The surface this binder covers is mostly helical, with a stripe of leucines and isoleucines, charged and polar side chains along its edges, and the target's N-terminal strand at one side. The target is an HTH Mu-type domain-containing protein from Pseudomonas, possibly just one domain of it, and the binder is an 83-residue helical minibinder.

Target sequence: MAIPITGASPTEVIERARQLGLSKWPIRAGRTKEGHWVHHYSITSDELIAYIDSLLVRQWKKNT

Starting binder: SNLSSYENASPKERKEFRREERRAKKRVKKAKTYREAKEIIKRFIYKFPKFGVLVMKAALQMVLAFAGGDSPEVKRLLSLFPQ

Backbone model:
Amino acid sequence: MAIPITGASPTEVIERARQLGLSKWPIRAGRTKEGHWVHHYSITSDELIAYIDSLLVRQWKKNT
Amino acid sequence: SNLSSYENASPKERKEFRREERRAKKRVKKAKTYREAKEIIKRFIYKFPKFGVLVMKAALQMVLAFAGGDSPEVKRLLSLFPQ
């Protein structure tokens, strides 16, 4: 699946993508209508599930 | 003409996605264990692989619902998505 991430600079977009577990090279890059930078990242369902799993574990530990 | 990289979902498919998203959020909020929440979210992700960013955003919202709506970490991650 393709995930667009935006930011004021390419560096900001890369950092935001890394925070969301999107560490691969983007499949596309460009600008939004508002002039912001945008990268499109590819992620599989299994990769997304693994990322979500790590977040769920952290939330559960915080609450127990 | 060429199909865009954004495969157009029908209005019916979008309505089904929103219905299942709402149902999954309610079920995750009531989940008693991490494993129960994971299974609900996993099944949702597998059901809608073509919806991309909407699936990721919805999955993060379900994690937030599991955390009782009070997770600065997950709220910050959700703020990274465009409107």
């Amino acid at each position: 699946m393709a995930i667009p991430i935006t930011g004021a600079s390419p560096t900001e977009v890369i950092e935001r993508a890394r925070q969301l577990g999107l560490s691969k090279w983007p499949i596309r890059a460009g600008r939004t209508k508002e002039g912001h930078w945008v990268h499109h990242y590819s992620i599989t369902s299994d990769e997304l599930i693994a990322y979500i799993d790590s977040l769920l574990v952290r939330q559960w530990k915080k609450n127990t | 003409s060429n199909l865009s990289s954004y495969e157009n979902a029908s209005p019916k498919e979008r309505k089904e996605f929103r219905r299942e998203e709402r149902r999954a959020k309610k079920r995750v909020k009531k989940a008693k264990t991490y494993r129960e929440a994971k299974e609900i979210i996993k099944r949702f992700i597998y059901k809608f692989p073509k919806f991309g960013v909407l699936v990721m955003k919805a999955a993060l919202q379900m994690v937030l619902a599991f955390a009782g709506g009070d997770s600065p970490e997950v709220k910050r991650l959700l703020s990274l998505f465009p409107q």

Every structure and binding outcome here is computed, and nothing has been measured. Each design is compared with the baseline, meaning the best binder so far, and substitutions are always in the binder.

The first design combines M56S, V63I and E73I. In helix 4, M56 lies against target I3, L20, L48 and Y51, and V63 against I52, L55 and L56. In helix 5, E73 forms a salt bridge with target R58 and a hydrogen bond with Q59. The predicted hold on the target is far looser than the baseline's. I63 keeps the valine's partners, but S56 only hydrogen-bonds to the backbone of target A2, and I73 merely brushes K62. Losing both a hydrophobic anchor and a charge pair probably explains it.

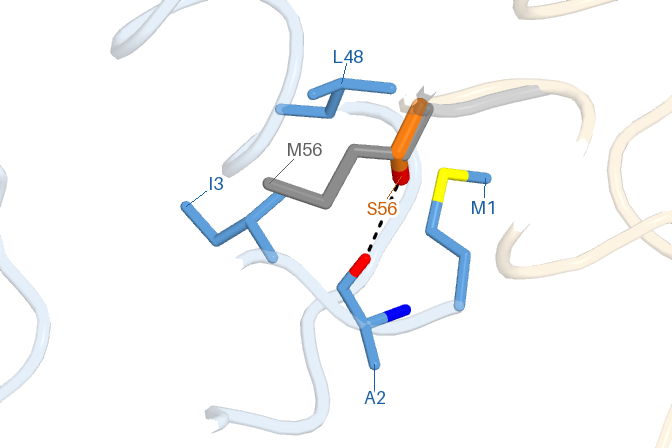
M56S near target M1, A2, I3 and L48, with the old binder laid onto the new pose; the old side chain is gray, the new one orange and target residues blue. These views use one predicted model apiece and draw its polar contacts as dashes; the text counts only contacts that most of the models share.

Next come K38L, I41V and R76E. In helix 3, K38 pairs with target D53 and touches L56, while I41 contacts I52 and L56. R76, in helix 5, hydrogen-bonds to target Q19. The modeled complex suggests essentially unchanged binding, so the baseline stays. Both polar links go and V41 reaches only I52, but binder A37 now meets target L56, which may compensate.

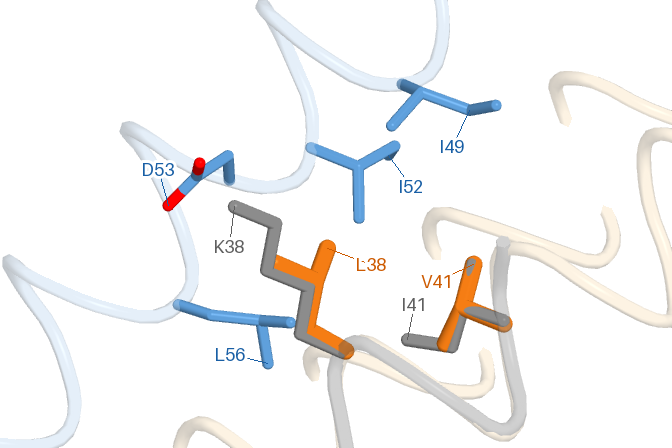
K38L and I41V beside target I49, I52, D53 and L56.

Another design brings L60W, V63I and E73M. Helix 4's L60 rests on target I52, V63 on the hydrophobic stripe, and E73 holds R58 and Q59. This form is predicted to grip much less tightly. The tryptophan spreads over target L20, Y51, I52 and L55, yet binder I41, M56 and A59 each lose a partner. I63 trades target L55 for W60, and M73 touches L55 and Q59 without a salt bridge. Crowding, the missing charge or both could be responsible.

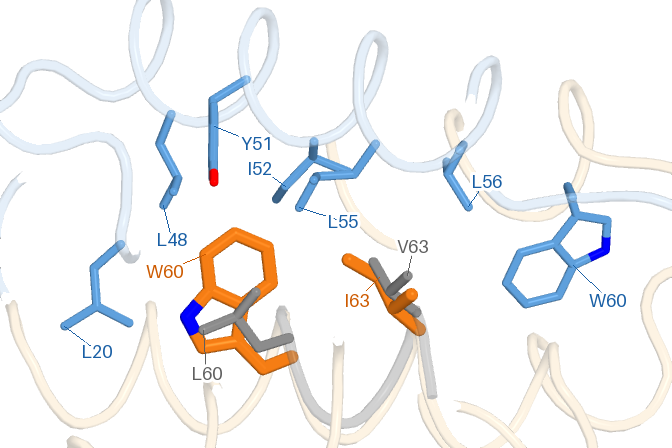
V63I and L60W among target L20, L48, Y51, I52, L55, L56 and W60.

Now take V53I, A59S and A67G. V53 and A59, in helix 4, touch target I3/P4 and I52 respectively, and loop residue A67 touches Q59. Between baseline and variant, the prediction favors neither. I53 and S59 keep the same partners while G67 grazes target Q59 and N63, so these modest size changes seem tolerated.

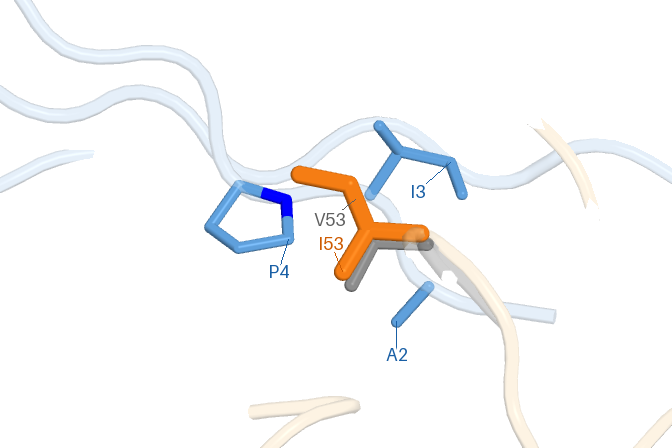
V53I beside target A2, I3 and P4.

Y34I changes a helix 3 tyrosine that hydrogen-bonds to target D53 and lies against L56, V57 and W60. With it, the modeled binder holds about as firmly, and the baseline stands. Isoleucine keeps the three hydrophobic partners and loses D53, suggesting that the hydrogen bond is dispensable.

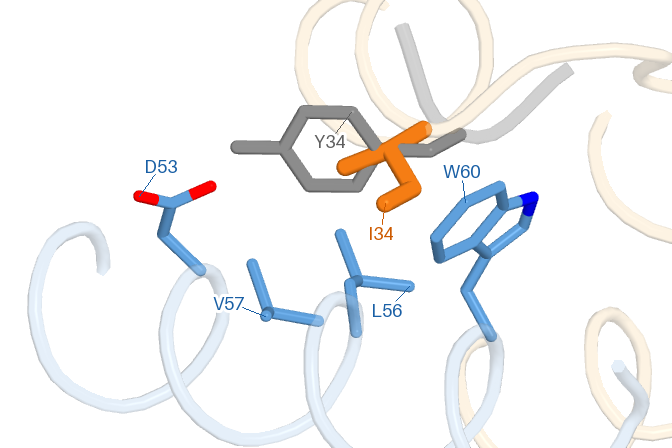
Y34I with target D53, L56, V57 and W60.

V53I, L60R and E73T replace residues that contact target I3/P4, I52 and R58/Q59, respectively. With these installed, the binder is expected to be far inferior. I53 touches only target I3, R60 lies on Y51, and T73 hardly reaches R58. Binder M56 also loses target L20 and Y51. A charge beside the hydrophobic stripe is plausibly costly, though the salt bridge disappears too.

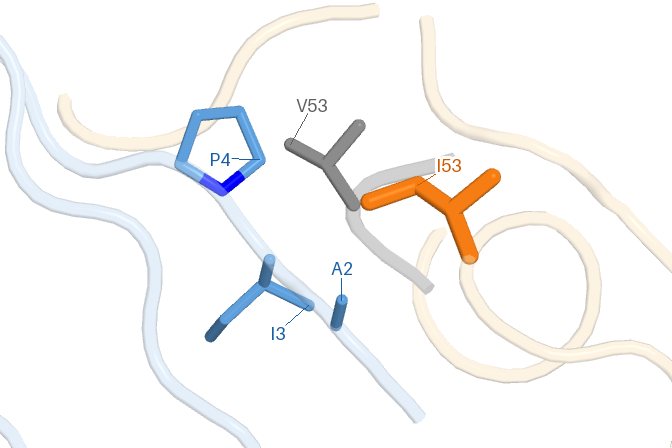
V53I next to target A2, I3 and P4.

L60I alone alters the leucine resting on target I52. Its computed hold is firmer than the baseline's, and it becomes the new baseline. I60 now contacts target Y51, binder A37 picks up L56, and Y34 loses its hydrogen bond. Isoleucine branches closer to the backbone than leucine and may fit this spot better at the same size.

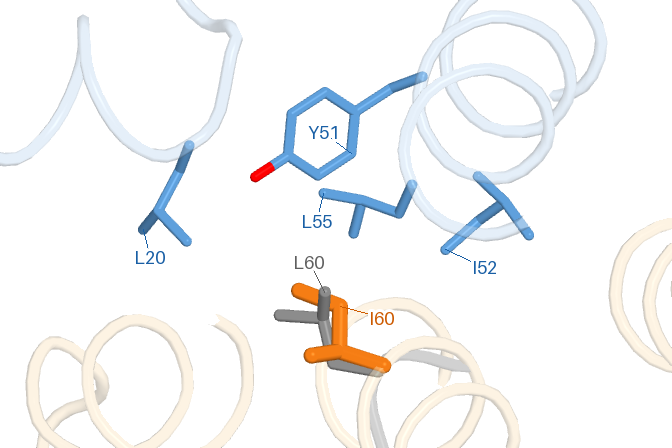
L60I among target L20, Y51, I52 and L55.

On that background come N2Q, I45M and E73L. Helix 1's N2 hydrogen-bonds to the backbone of target A2, helix 3's I45 covers S45, L48 and I49, and E73 here engages R58, K62 and Q59. The model suggests these greatly loosen binding. Q2 shifts to target P4, M45 loses S45, and L73 touches R58 with no charge to offer. Replacing E73 again accompanies a large predicted loss, which implicates the glutamate without isolating it.

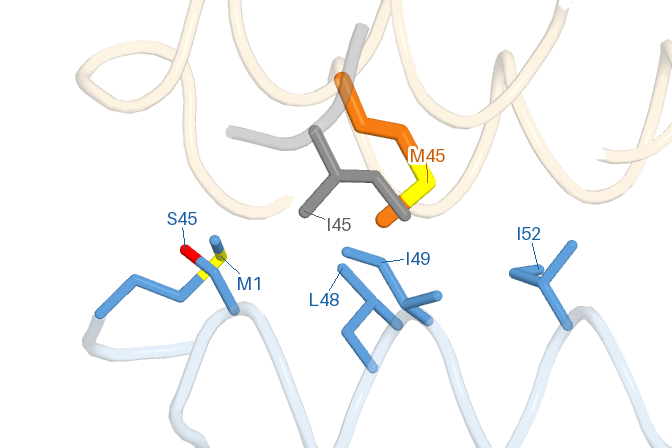
I45M with target M1, S45, L48, I49 and I52.

N2L, A67I and S71Y change the asparagine bonded to target A2 and two loop residues at Q59, where A67 makes contact and S71 hydrogen-bonds. This form is predicted to grip about as tightly, and is not kept. L2 meets target P4, I67 stays on Q59, and Y71 hydrogen-bonds to N63. These may offset contacts that helix 3 loses with target L56 and W60.

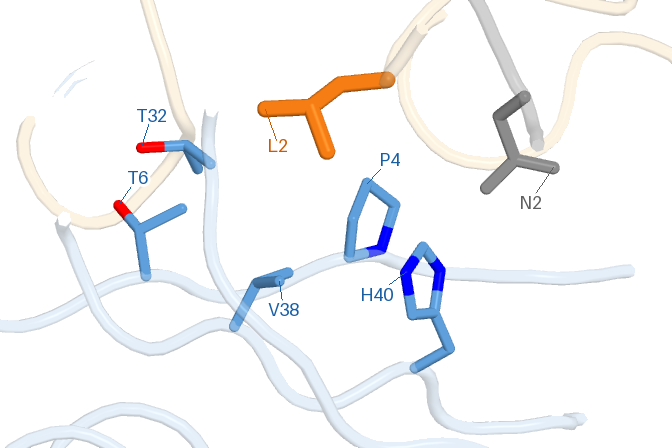
N2L near target P4, T6, T32, V38 and H40, with the old binder laid onto the new pose.

Y46R swaps a helix 3 tyrosine that touches target S45 and I49 and hydrogen-bonds to D46. Neither variant nor baseline is the better predicted binder, so the tyrosine stays. Arginine keeps I49 and forms a salt bridge with D46, apparently an even trade.

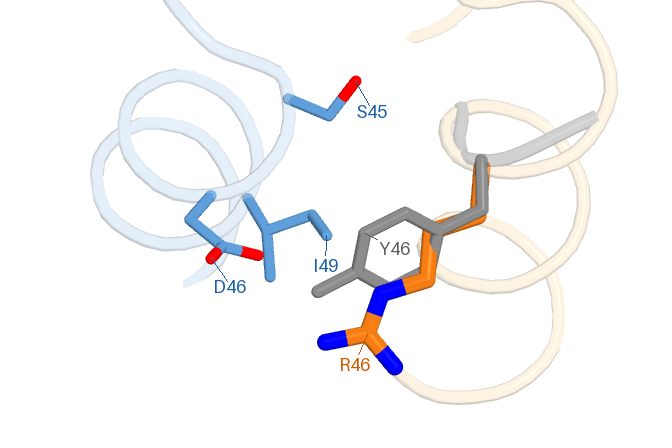
Y46R beside target S45, D46 and I49.

Next are N2D, S71I and F81Y. N2 and S71 hydrogen-bond to target A2 and Q59, and F81, in the C-terminal loop, rests on L20. With these, the modeled binder holds far less firmly. D2 keeps its backbone bond and adds target M1, I71 touches Q59 without hydrogen bonding, and Y81 moves to P4. Binder A37, K38 and I41 all lose target L56. Weaker hydrophobic coverage is a likely cause, though no single substitution can be blamed.

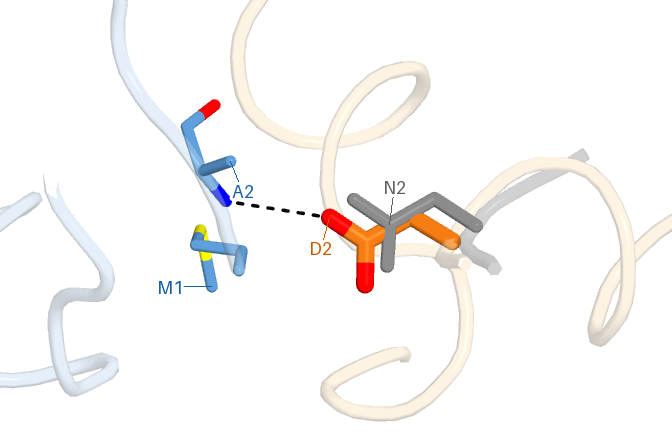
N2D near target M1 and A2, with the old binder laid onto the new pose.

Then come V53A, V55T and A67G. V53 contacts target I3 and P4, its helix 4 neighbor V55 only grazes L48, and A67 touches Q59. With these installed, the binder is predicted to be superior, and all three carry forward. A53 keeps only target I3, T55 has no consistent partner, and G67 skims Q59 and N63. The contacts don't explain the gain, and A67G has already appeared in a neutral design.

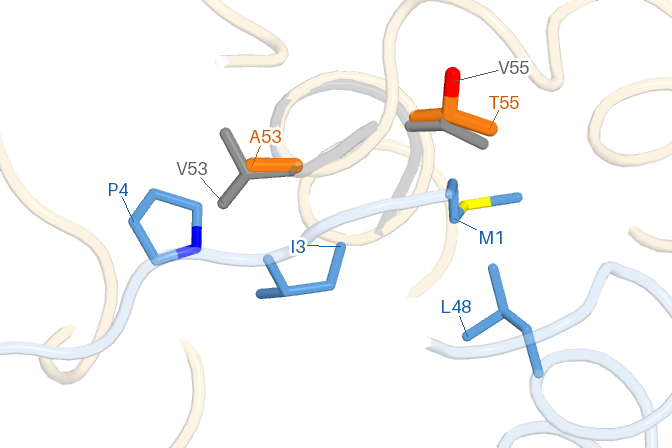
V53A and V55T near target M1, I3, P4 and L48.

P49A, L64G and S79K involve a loop proline that brushes target M1 and S45, plus residues in helices 4 and 5 with no consistent target contact. The predicted hold is firmer, making this the baseline. A49 sits much as proline did, G64 grazes target Q59, and K79 stays clear. Contacts again offer no explanation, although the binder's own shape may adjust.

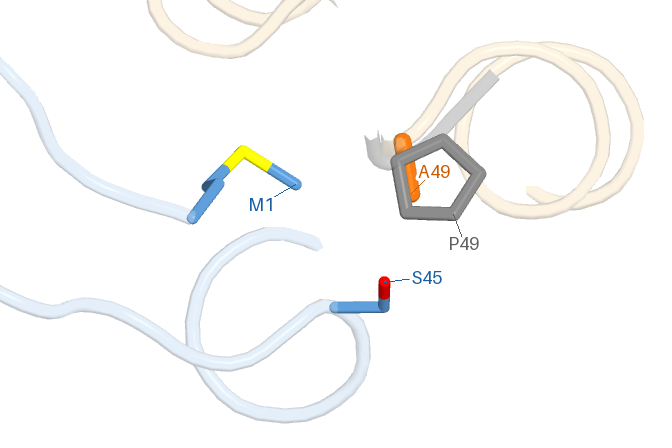
P49A beside target M1 and S45.

S1L, G52L and R76T change the free N-terminal serine, a loop glycine skimming target M1, A2 and I3, and the arginine bonded to Q19. The modeled complex suggests much looser binding. L1 reaches target T32 and L52 meets M1, while T76 loses Q19 and binder P82 leaves P4. Since the design containing R76E also gave up that bond without a predicted penalty, I would suspect the added bulk at 52 or 1.

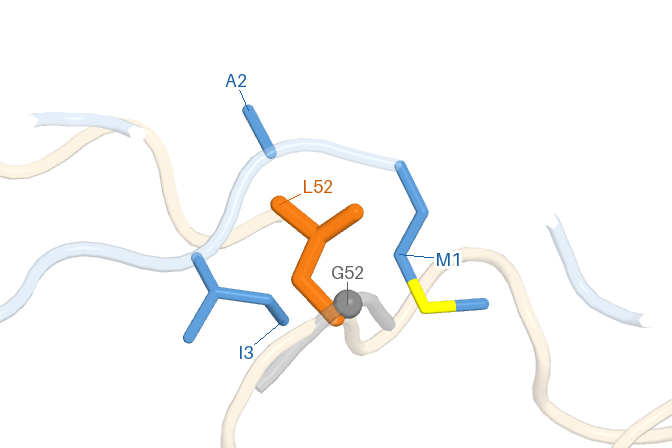
G52L against target M1, A2 and I3.

K38R replaces the lysine paired with target D53. This form is expected to grip just as tightly, leaving the baseline in place. Arginine makes the same salt bridge, so there is presumably little to gain.

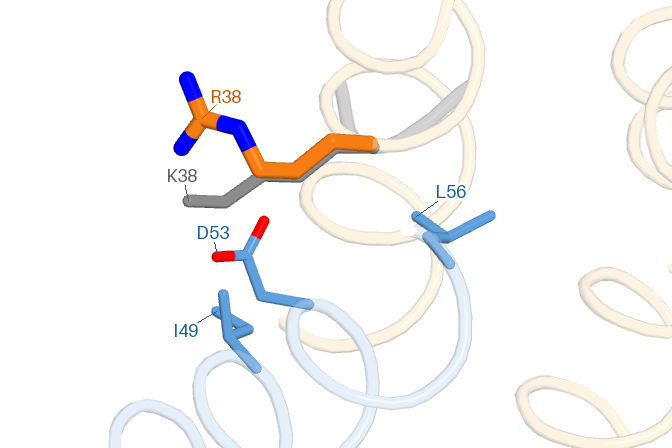
K38R with target I49, D53 and L56.

I41W changes the isoleucine lying on target I52 and L56. Of the two, the baseline is by far the better predicted binder. Tryptophan keeps both partners and binder Y34 regains contacts, but A37, K38 and V63 lose packing against target L56, D53 and I52, respectively. The large ring probably pushes its neighbors off the target helix.

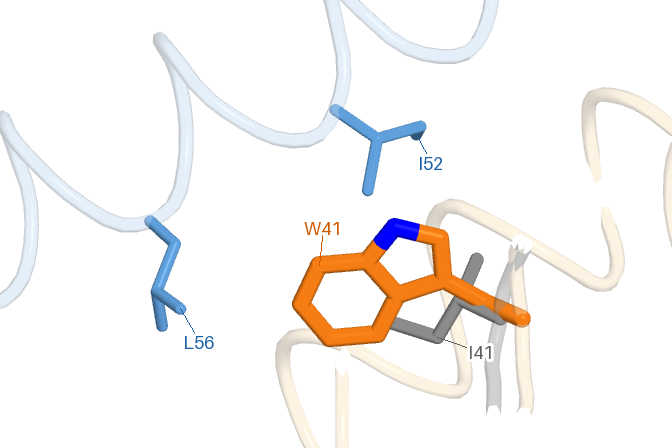
I41W against target I52 and L56.

The best design overall carries P49A, V53A, V55T, L60I, L64G, A67G and S79K. It is predicted to bind far better than the starting binder, with a confidently modeled interface.

Final binder: SNLSSYENASPKERKEFRREERRAKKRVKKAKTYREAKEIIKRFIYKFAKFGALTMKAAIQMVGAFGGGDSPEVKRLLKLFPQ

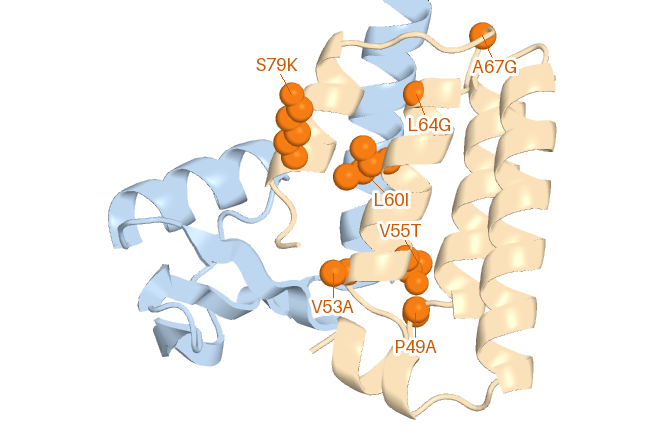
The final complex, with the target pale blue, the binder pale orange and side chains that differ from the start as orange spheres.

For this target, the predictions favor moderately sized hydrophobic side chains over L48, I49, Y51, I52, L55 and L56, supplied by binder I41, I45, M56, I60 and V63. Binder M56, L77, L80 and F81 also cover target L20. The clearest single lessons are isoleucine over leucine at 60 and no tryptophan at 41.

At the edges, they favor keeping binder E73 opposite target R58, although it was only ever replaced alongside other residues. Binder positions 34, 38 and 46 look more forgiving, with isoleucine accepted at 34 and arginine at 38 or 46. Near the target's N-terminal strand, the best design has small residues at 49, 52 and 53. On the weaker evidence of combined substitutions, avoid serine at 56, tryptophan or arginine at 60, and bulk at 52.